# Redesigning a nanobody against a YlxQ family RNA-binding protein

The target, a YlxQ family RNA-binding protein from Bacillales: MKVGREKWISLLGLAARARELVSGEELVINDIRRKNVYLVLISADASAATAKKIQDKCQHYDIPYKVGADRFVLGSAIGKAERVVIGVKSKGFAGKISDLMDQ

The starting nanobody: QVQLQESGGGLVQPGGSLRLSCAASGSISSADLMGWYRQAPGKQREPVAISFSGDDTVYAEPVKGRFTISRDNAQNKVYLQMNSLKPEDTAVYYCWLFDLDADTLSWGQGTQVTVSS

Modelled complex:
Amino acid sequence: MKVGREKWISLLGLAARARELVSGEELVINDIRRKNVYLVLISADASAATAKKIQDKCQHYDIPYKVGADRFVLGSAIGKAERVVIGVKSKGFAGKISDLMDQ
Amino acid sequence: QVQLQESGGGLVQPGGSLRLSCAASGSISSADLMGWYRQAPGKQREPVAISFSGDDTVYAEPVKGRFTISRDNAQNKVYLQMNSLKPEDTAVYYCWLFDLDADTLSWGQGTQVTVSS
């Protein structure tokens, strides 16, 4: 187990500051349909209905997704109170975040 | 710690070009991401361009096609070639480095770019 803050959460915060994220269910779905995101993050505490809805959209449009953290951790990382769904609009950020989550 | 020094700013006419440089020194564990932000008078800092340690880059929409970011990984330097400059590009341009291994974000002191006839 690593000591300290998880690195993918730090990188998510940097992506937010770079304006390379979209968040919220409806906005993320719109960007999934437009293929304007390279990775979708879903909080581990998302409802079964929300998770299925987002995962089905990701699968339909061939967008990878990862499940991790909870809505308060995701929200705090990007300067919001809470967030269940986040889209990553940058290939570079998406790749590094995905790699760090797989560790 | 990490020191970042920008250079290459100045006064240019609309349509002109400038090349900014940024050198990073000090205690650097990794230079996974380097990039540029800018701040115009009375505005918040905004992203301009990011260079990842690989080939990936990110550009803010207003500068796409006009600005090119590049880096020298061996010397931890990053460059910003700014072409077709417009008055709205007038700002202080800040270099930054995110050291993923150290989990630190460092900023330079900035270099002024003024685009005016």
């Amino acid at each position: 187990m690593k000591v300290g803050r998880e690195k993918w959460i730090s990188l998510l915060g940097l992506a937010a500051r770079a304006r390379e994220l979209v968040s919220g269910e409806e906005l993320v779905i719109n960007d999934i349909r437009r293929k304007n995101v390279y990775l979708v993050l879903i909080s581990a505490d998302a409802s079964a209905a929300t998770a299925k809805k987002i995962q089905d959209k990701c699968q339909h449009y061939d967008i990878p997704y990862k499940v991790g953290a909870d809505r308060f951790v995701l929200g705090s990382a990007i300067g919001k109170a809470e967030r269940v769904v986040i889209g990553v609009k940058s290939k570079g950020f998406a790749g590094k975040i995905s790699d760090l989550m797989d560790q | 710690q990490v020191q970042l020094q920008e250079s290459g700013g100045g006064l240019v006419q609309p349509g002109g070009s400038l090349r900014l440089s940024c050198a990073a020194s000090g205690s650097i564990s990794s230079a996974d991401l380097m990039g540029w932000y800018r701040q115009a008078p009375g505005k918040q800092r905004e992203p301009v361009a990011i260079s990842f340690s690989g080939d990936d880059t990110v550009y803010a929409e207003p500068v796409k096609g006009r600005f090119t970011i590049s880096r020298d990984n061996a010397q931890n330097k990053v460059y910003l070639q700014m072409n077709s400059l417009k008055p709205e590009d007038t700002a202080v341009y800040y270099c930054w480095l995110f050291d993923l291994d150290a989990d630190t974000l460092s900023w330079g002191q900035g270099t002024q770019v003024t685009v005016s006839s």

The site on the target is mostly helical. One stretch supplies Lys7, Ser10, Leu11, Leu14, Arg17 and Ala18, another supplies Lys91, Gly92, Phe93, Lys96 and Leu100, and Glu20 and Ser90 sit in loops. Numbering is sequential along each chain, with no antibody scheme. Nothing here was made or tested: every structure and outcome is computed. Each step modifies the current lead, the best design so far, which at first is the starting nanobody.

Step 1. Leu33 to Trp changes a CDR1 residue that rests against the target's Leu11, Phe93 and Lys96. Honestly, the prediction looks like a big step backward. No reliable pose emerges, possibly because tryptophan is too large for the space leucine fills.

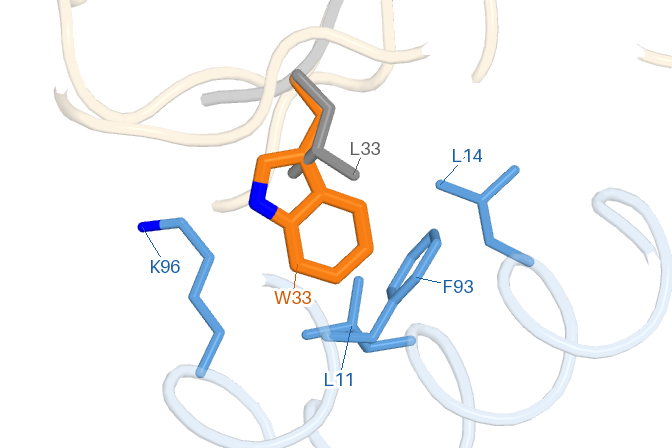
Leu33 to Trp, overlaid on the earlier pose near Leu11, Phe93 and Lys96, with the old side chain gray, the new one orange and target residues blue. In every panel, a dashed line is a polar contact in that particular model; a bond that most other predictions lack is treated as absent in the text.

Step 2. Val58 to Tyr, in CDR2, comes with Asp101 to Tyr, in CDR3. The valine touches the target's Glu20, and the aspartate forms a salt bridge with its Lys7. Introducing the pair is predicted to lower binding sharply. The pose is uncertain; either rigid ring might fit poorly beside these charged residues.

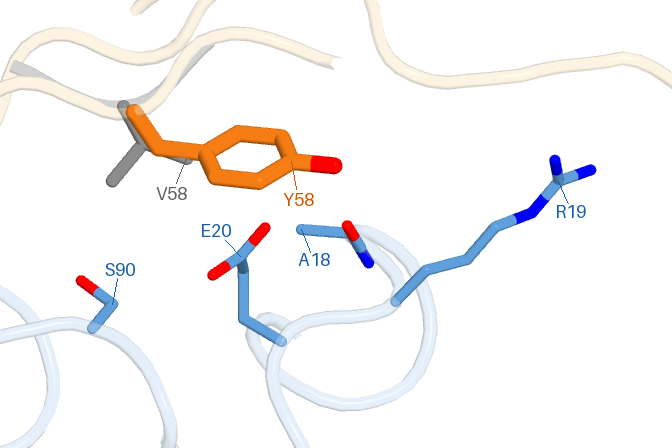
Val58 to Tyr, overlaid on the earlier pose near the target's Glu20 and Ser90.

Step 3. Ser53 to Tyr replaces a CDR2 residue that only grazes the target's Lys96. After this change, the modelled binder holds on more loosely than the current lead. The tyrosine finds no lasting contact, so it seems to add bulk for no return.

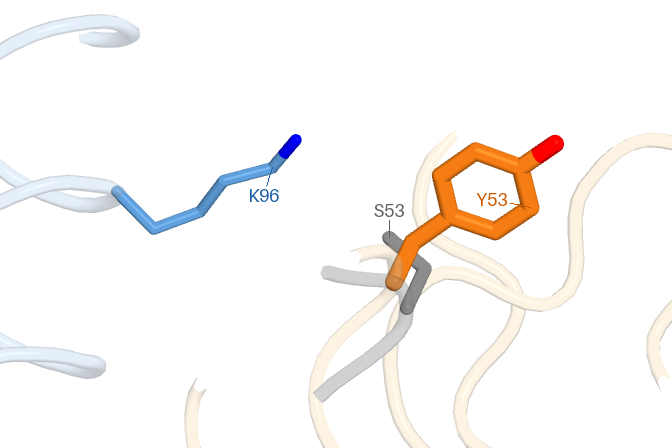
Ser53 to Tyr, shown with the target's Lys96.

Step 4. Leu33 to Phe revisits the contact with the target's Leu11, Phe93 and Lys96, while Asp56 to Ser alters a CDR2 residue lying against its Gly92. Here's what the pair does: it lowers predicted affinity. The binder cannot be placed with confidence. A ring at 33 may again be too bulky, though the serine could also contribute.

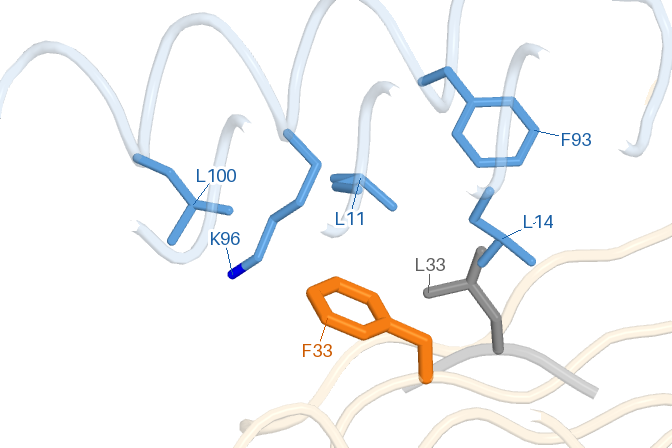
Leu33 to Phe, shown with the target's Leu11, Leu14, Phe93 and Lys96.

Step 5. Phe52 to Tyr adds a hydroxyl to the CDR2 ring covering the target's Gly92, Phe93 and Lys96, and Asp101 to Tyr replaces the partner of its Lys7. Taken together, they appear in the model to strongly disfavor binding. No clear pose results. Burying a hydroxyl can be costly, but Tyr101, shared with step 2, is just as suspect.

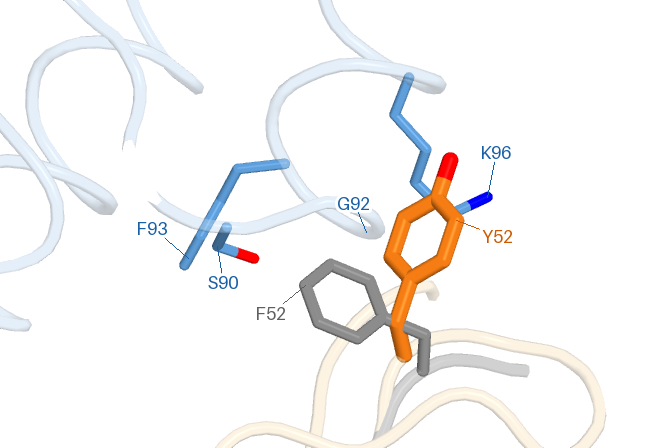
Phe52 to Tyr, overlaid on the earlier pose near the target's Gly92, Phe93 and Lys96.

Step 6. Asp56 to Arg reverses a charge next to the target's Gly92, and Phe98 to Met changes a CDR3 residue lying on its Ser10, Leu11 and Leu14. Honestly, this mutant looks like a major setback in predicted binding. Its placement is unresolved. Arginine may be repelled by nearby target lysines, or flexible methionine may be a poor stand-in for a flat ring.

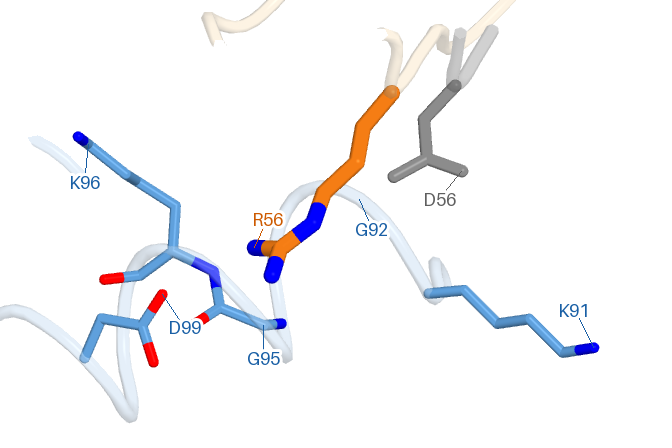
Asp56 to Arg, shown with the target's Lys91, Gly92 and Lys96.

Step 7. Phe52 to Asn puts a small amide where the ring meets the target's Gly92, Phe93 and Lys96. Introducing it is expected to weaken binding greatly. No dependable pose remains, which suggests that this patch needs the broad, nonpolar face of phenylalanine.

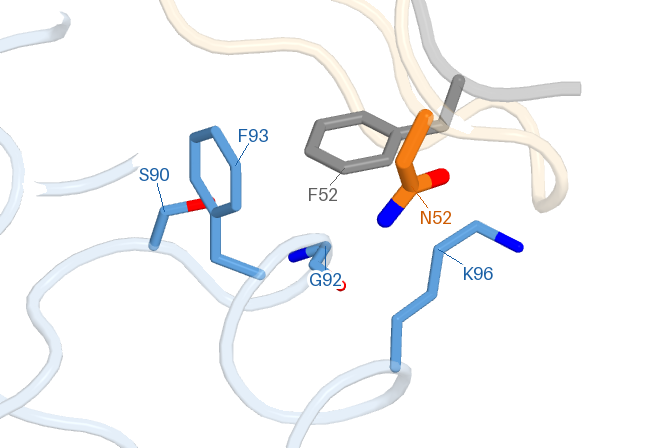
Phe52 to Asn, overlaid on the earlier pose near the target's Gly92, Phe93 and Lys96.

Step 8. Ile50 to Glu changes a CDR2 contact with the target's Phe93, and Asp103 to Gly removes the CDR3 side chain at a hydrogen bond to its Ser10. After both, the predicted grip is looser than the current lead's. The pose is doubtful; a charge against a greasy ring and a missing hydrogen bond are both plausible costs.

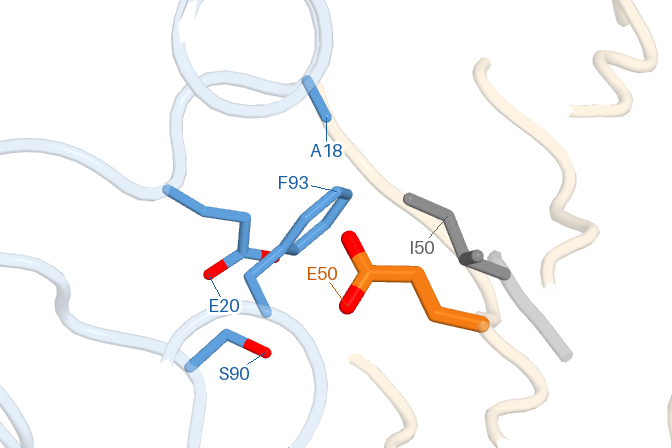
Ile50 to Glu, shown with the target's Glu20, Ser90 and Phe93.

Step 9. Asp56 to Tyr, Leu100 to Trp and Asp103 to Tyr arrive together. The aspartates meet the target's Gly92 and Ser10, respectively, while the CDR3 leucine brushes Lys7 and the target's own Leu100. Here's what the trio does: it cuts computed affinity steeply. With no credible pose, crowding by three new aromatics is only a guess.

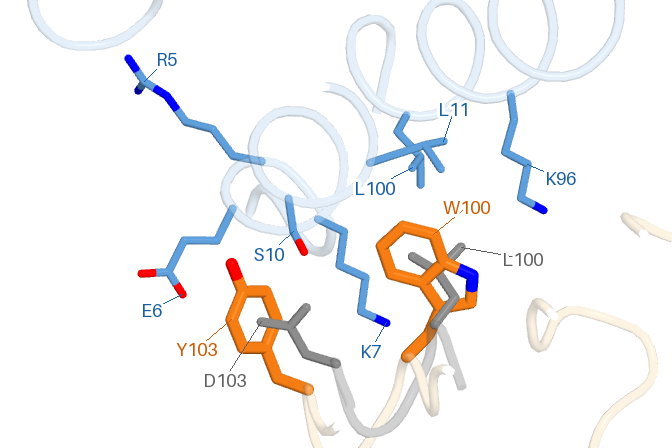
Leu100 to Trp and Asp103 to Tyr, shown with the target's Lys7, Ser10, Lys96 and Leu100.

Step 10. Val58 to Arg changes the neighbor of the target's Glu20, and Leu100 to Ile reshapes the light contact with its Lys7 and Leu100. Taken together, they appear to favor binding in the model, and this becomes the current lead. Arg58 forms a salt bridge with Glu20, and Ile100 settles against the target's Lys96 and Leu100; either could explain the gain. The binder's Asp101 trades its salt bridge to Lys7 for a backbone hydrogen bond, while its Phe52 and Asp56 lose touch with Lys96 and Gly92, respectively.

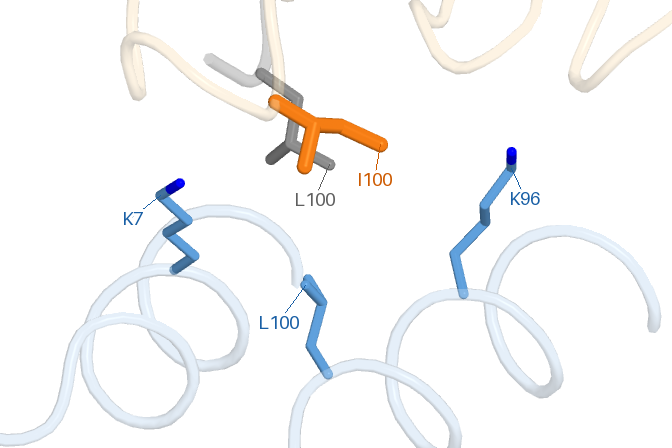
Leu100 to Ile, shown with the target's Lys7, Lys96 and Leu100.

Step 11. Asp55 to Gly changes a CDR2 residue with no regular contact, Arg58 to Asn replaces the salt bridge partner of the target's Glu20, and Asp101 to Ser alters the residue with a backbone bond to its Lys7. Honestly, the prediction looks like an improvement, and all three carry forward. Asn58 hydrogen-bonds to both Glu20 and the target's Ser90, Ser101 keeps the backbone bond, and Gly55 stays out of contact. The binder's Ser53 also gains a hydrogen bond to Lys96. A short amide may suit the two target loops, though its share of the gain is unknown.

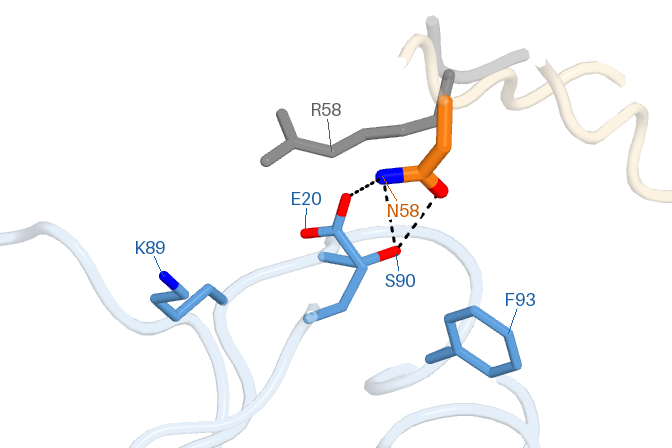
Arg58 to Asn, shown with the target's Glu20 and Ser90.

Step 12. Asp32 to Ser and Leu33 to Pro are neighbors in CDR1, where the aspartate skims the target's Lys96 and the leucine sits on its Leu11 and Phe93. Introducing both is predicted to reduce binding severely. No trustworthy pose appears. Proline could distort the backbone and shrink the hydrophobic contact, and the lost charge may matter too.

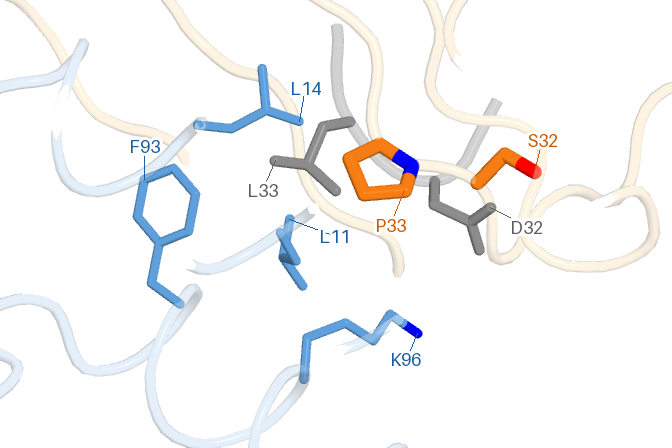
Asp32 to Ser and Leu33 to Pro, shown with the target's Leu11, Phe93 and Lys96.

Step 13. Leu105 to Glu changes a CDR3 residue that hardly reaches the target's Arg17. After this change, the binder is predicted to hold on much more tightly, making it the current lead. Glu105 forms a salt bridge with Arg17, and the framework's Tyr37 shifts its hydrogen bond from that arginine's backbone to its side chain. The binder's Ile100 also reaches the target's Leu11. Giving the arginine an oppositely charged partner is the likely reason.

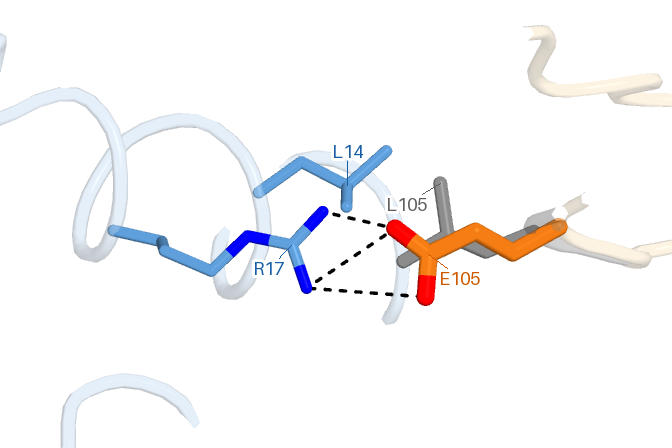
Leu105 to Glu, shown with the target's Leu14 and Arg17.

Step 14. Leu33 to His and Phe52 to Tyr alter two residues flanking the target's Phe93, while Asp103 to Asn neutralizes the partner of its Ser10. Here's what the combination does: it lowers expected affinity dramatically. The pose is again uncertain. Extra polarity on the hydrophobic patch is a reasonable suspect, but the changes cannot be separated.

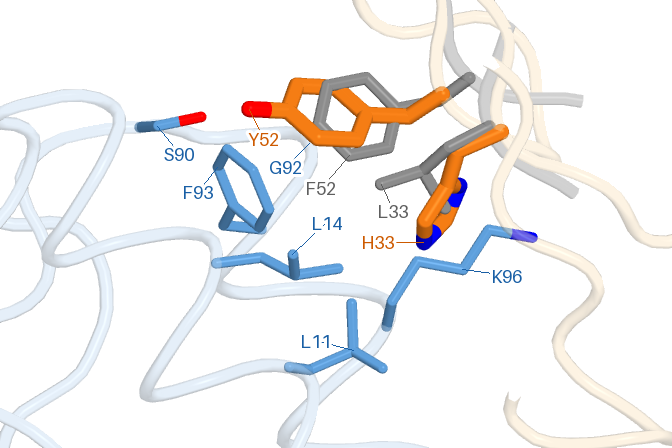
Leu33 to His and Phe52 to Tyr, overlaid on the earlier pose near the target's Leu11, Gly92, Phe93 and Lys96.

Step 15. Asp32 to Ser now comes alone, at the glancing contact with the target's Lys96. Taken on its own, it appears to disfavor modelled binding. Serine makes no stable contact, the binder's Leu33 slips off Phe93, and its Ile100 leaves Lys96. The aspartate's charge may help position that lysine. The heavier loss in step 12, albeit on an earlier lead, suggests proline added damage of its own.

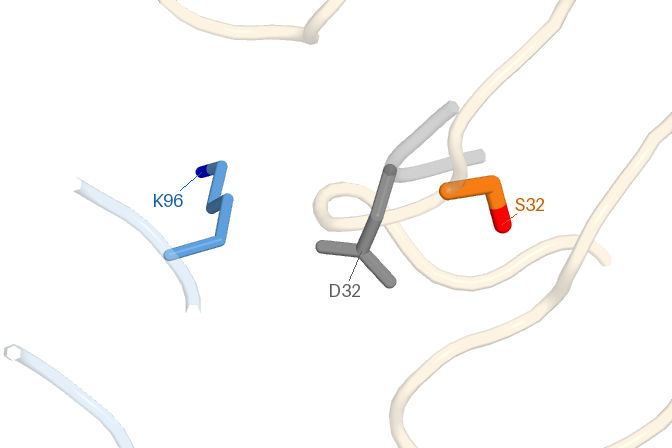
Asp32 to Ser, shown with the target's Lys96.

Step 16. Phe98 to Pro replaces the ring lying across the target's Leu11 and Leu14. Honestly, the prediction looks like a step backward. Proline reaches only Leu14, and the binder loses its Trp96 contact with Leu14, its Phe52 contact with Lys96 and its Tyr37 bond to Arg17. Small gains elsewhere apparently cannot replace the ring's coverage.

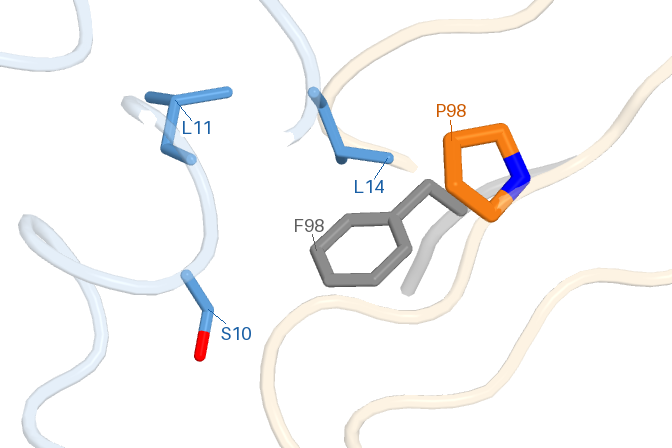
Phe98 to Pro, shown with the target's Ser10, Leu11 and Leu14.

The best design overall comes from step 13 and carries Asp55 to Gly, Val58 to Asn, Leu100 to Ile, Asp101 to Ser and Leu105 to Glu. It has a confidently modelled interface and is predicted to bind far better than the start.

Its sequence: QVQLQESGGGLVQPGGSLRLSCAASGSISSADLMGWYRQAPGKQREPVAISFSGGDTNYAEPVKGRFTISRDNAQNKVYLQMNSLKPEDTAVYYCWLFDISADTESWGQGTQVTVSS

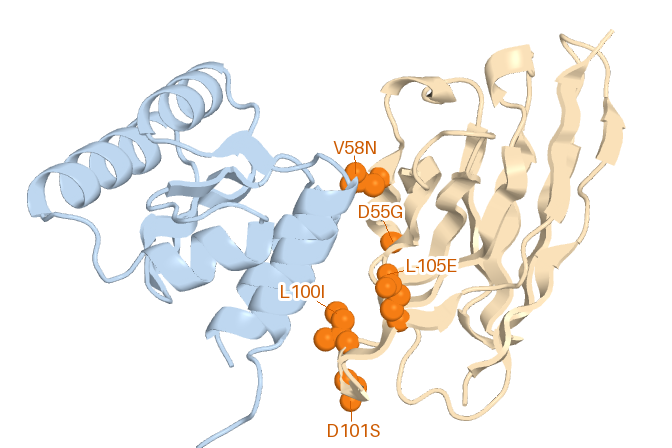
The final complex, with the target pale blue, the binder pale orange and side chains that differ from the start as orange spheres.

So what does this target want? The predictions favor a nonpolar center over its Leu11, Leu14, Gly92 and Phe93, supplied by the binder's Leu33, Ile50, Phe52, Trp96, Phe98 and Ile100. That means a medium aliphatic side chain at 33 and phenylalanine rings at 52 and 98.

Around that center, they favor matched polar partners. The clearest is the binder's Glu105, which joins Tyr37 at the target's Arg17. Asp32 and Ser53 suit the target's Lys96, Asp103 bonds to its Ser10, and Asn58 spans its Glu20 and Ser90, although the last two were never changed alone.

The predictions argue against polar replacements in the center, proline at 33 or 98, and new aromatic bulk. Every variant that introduced a tyrosine or tryptophan fared worse, though most carried other changes too.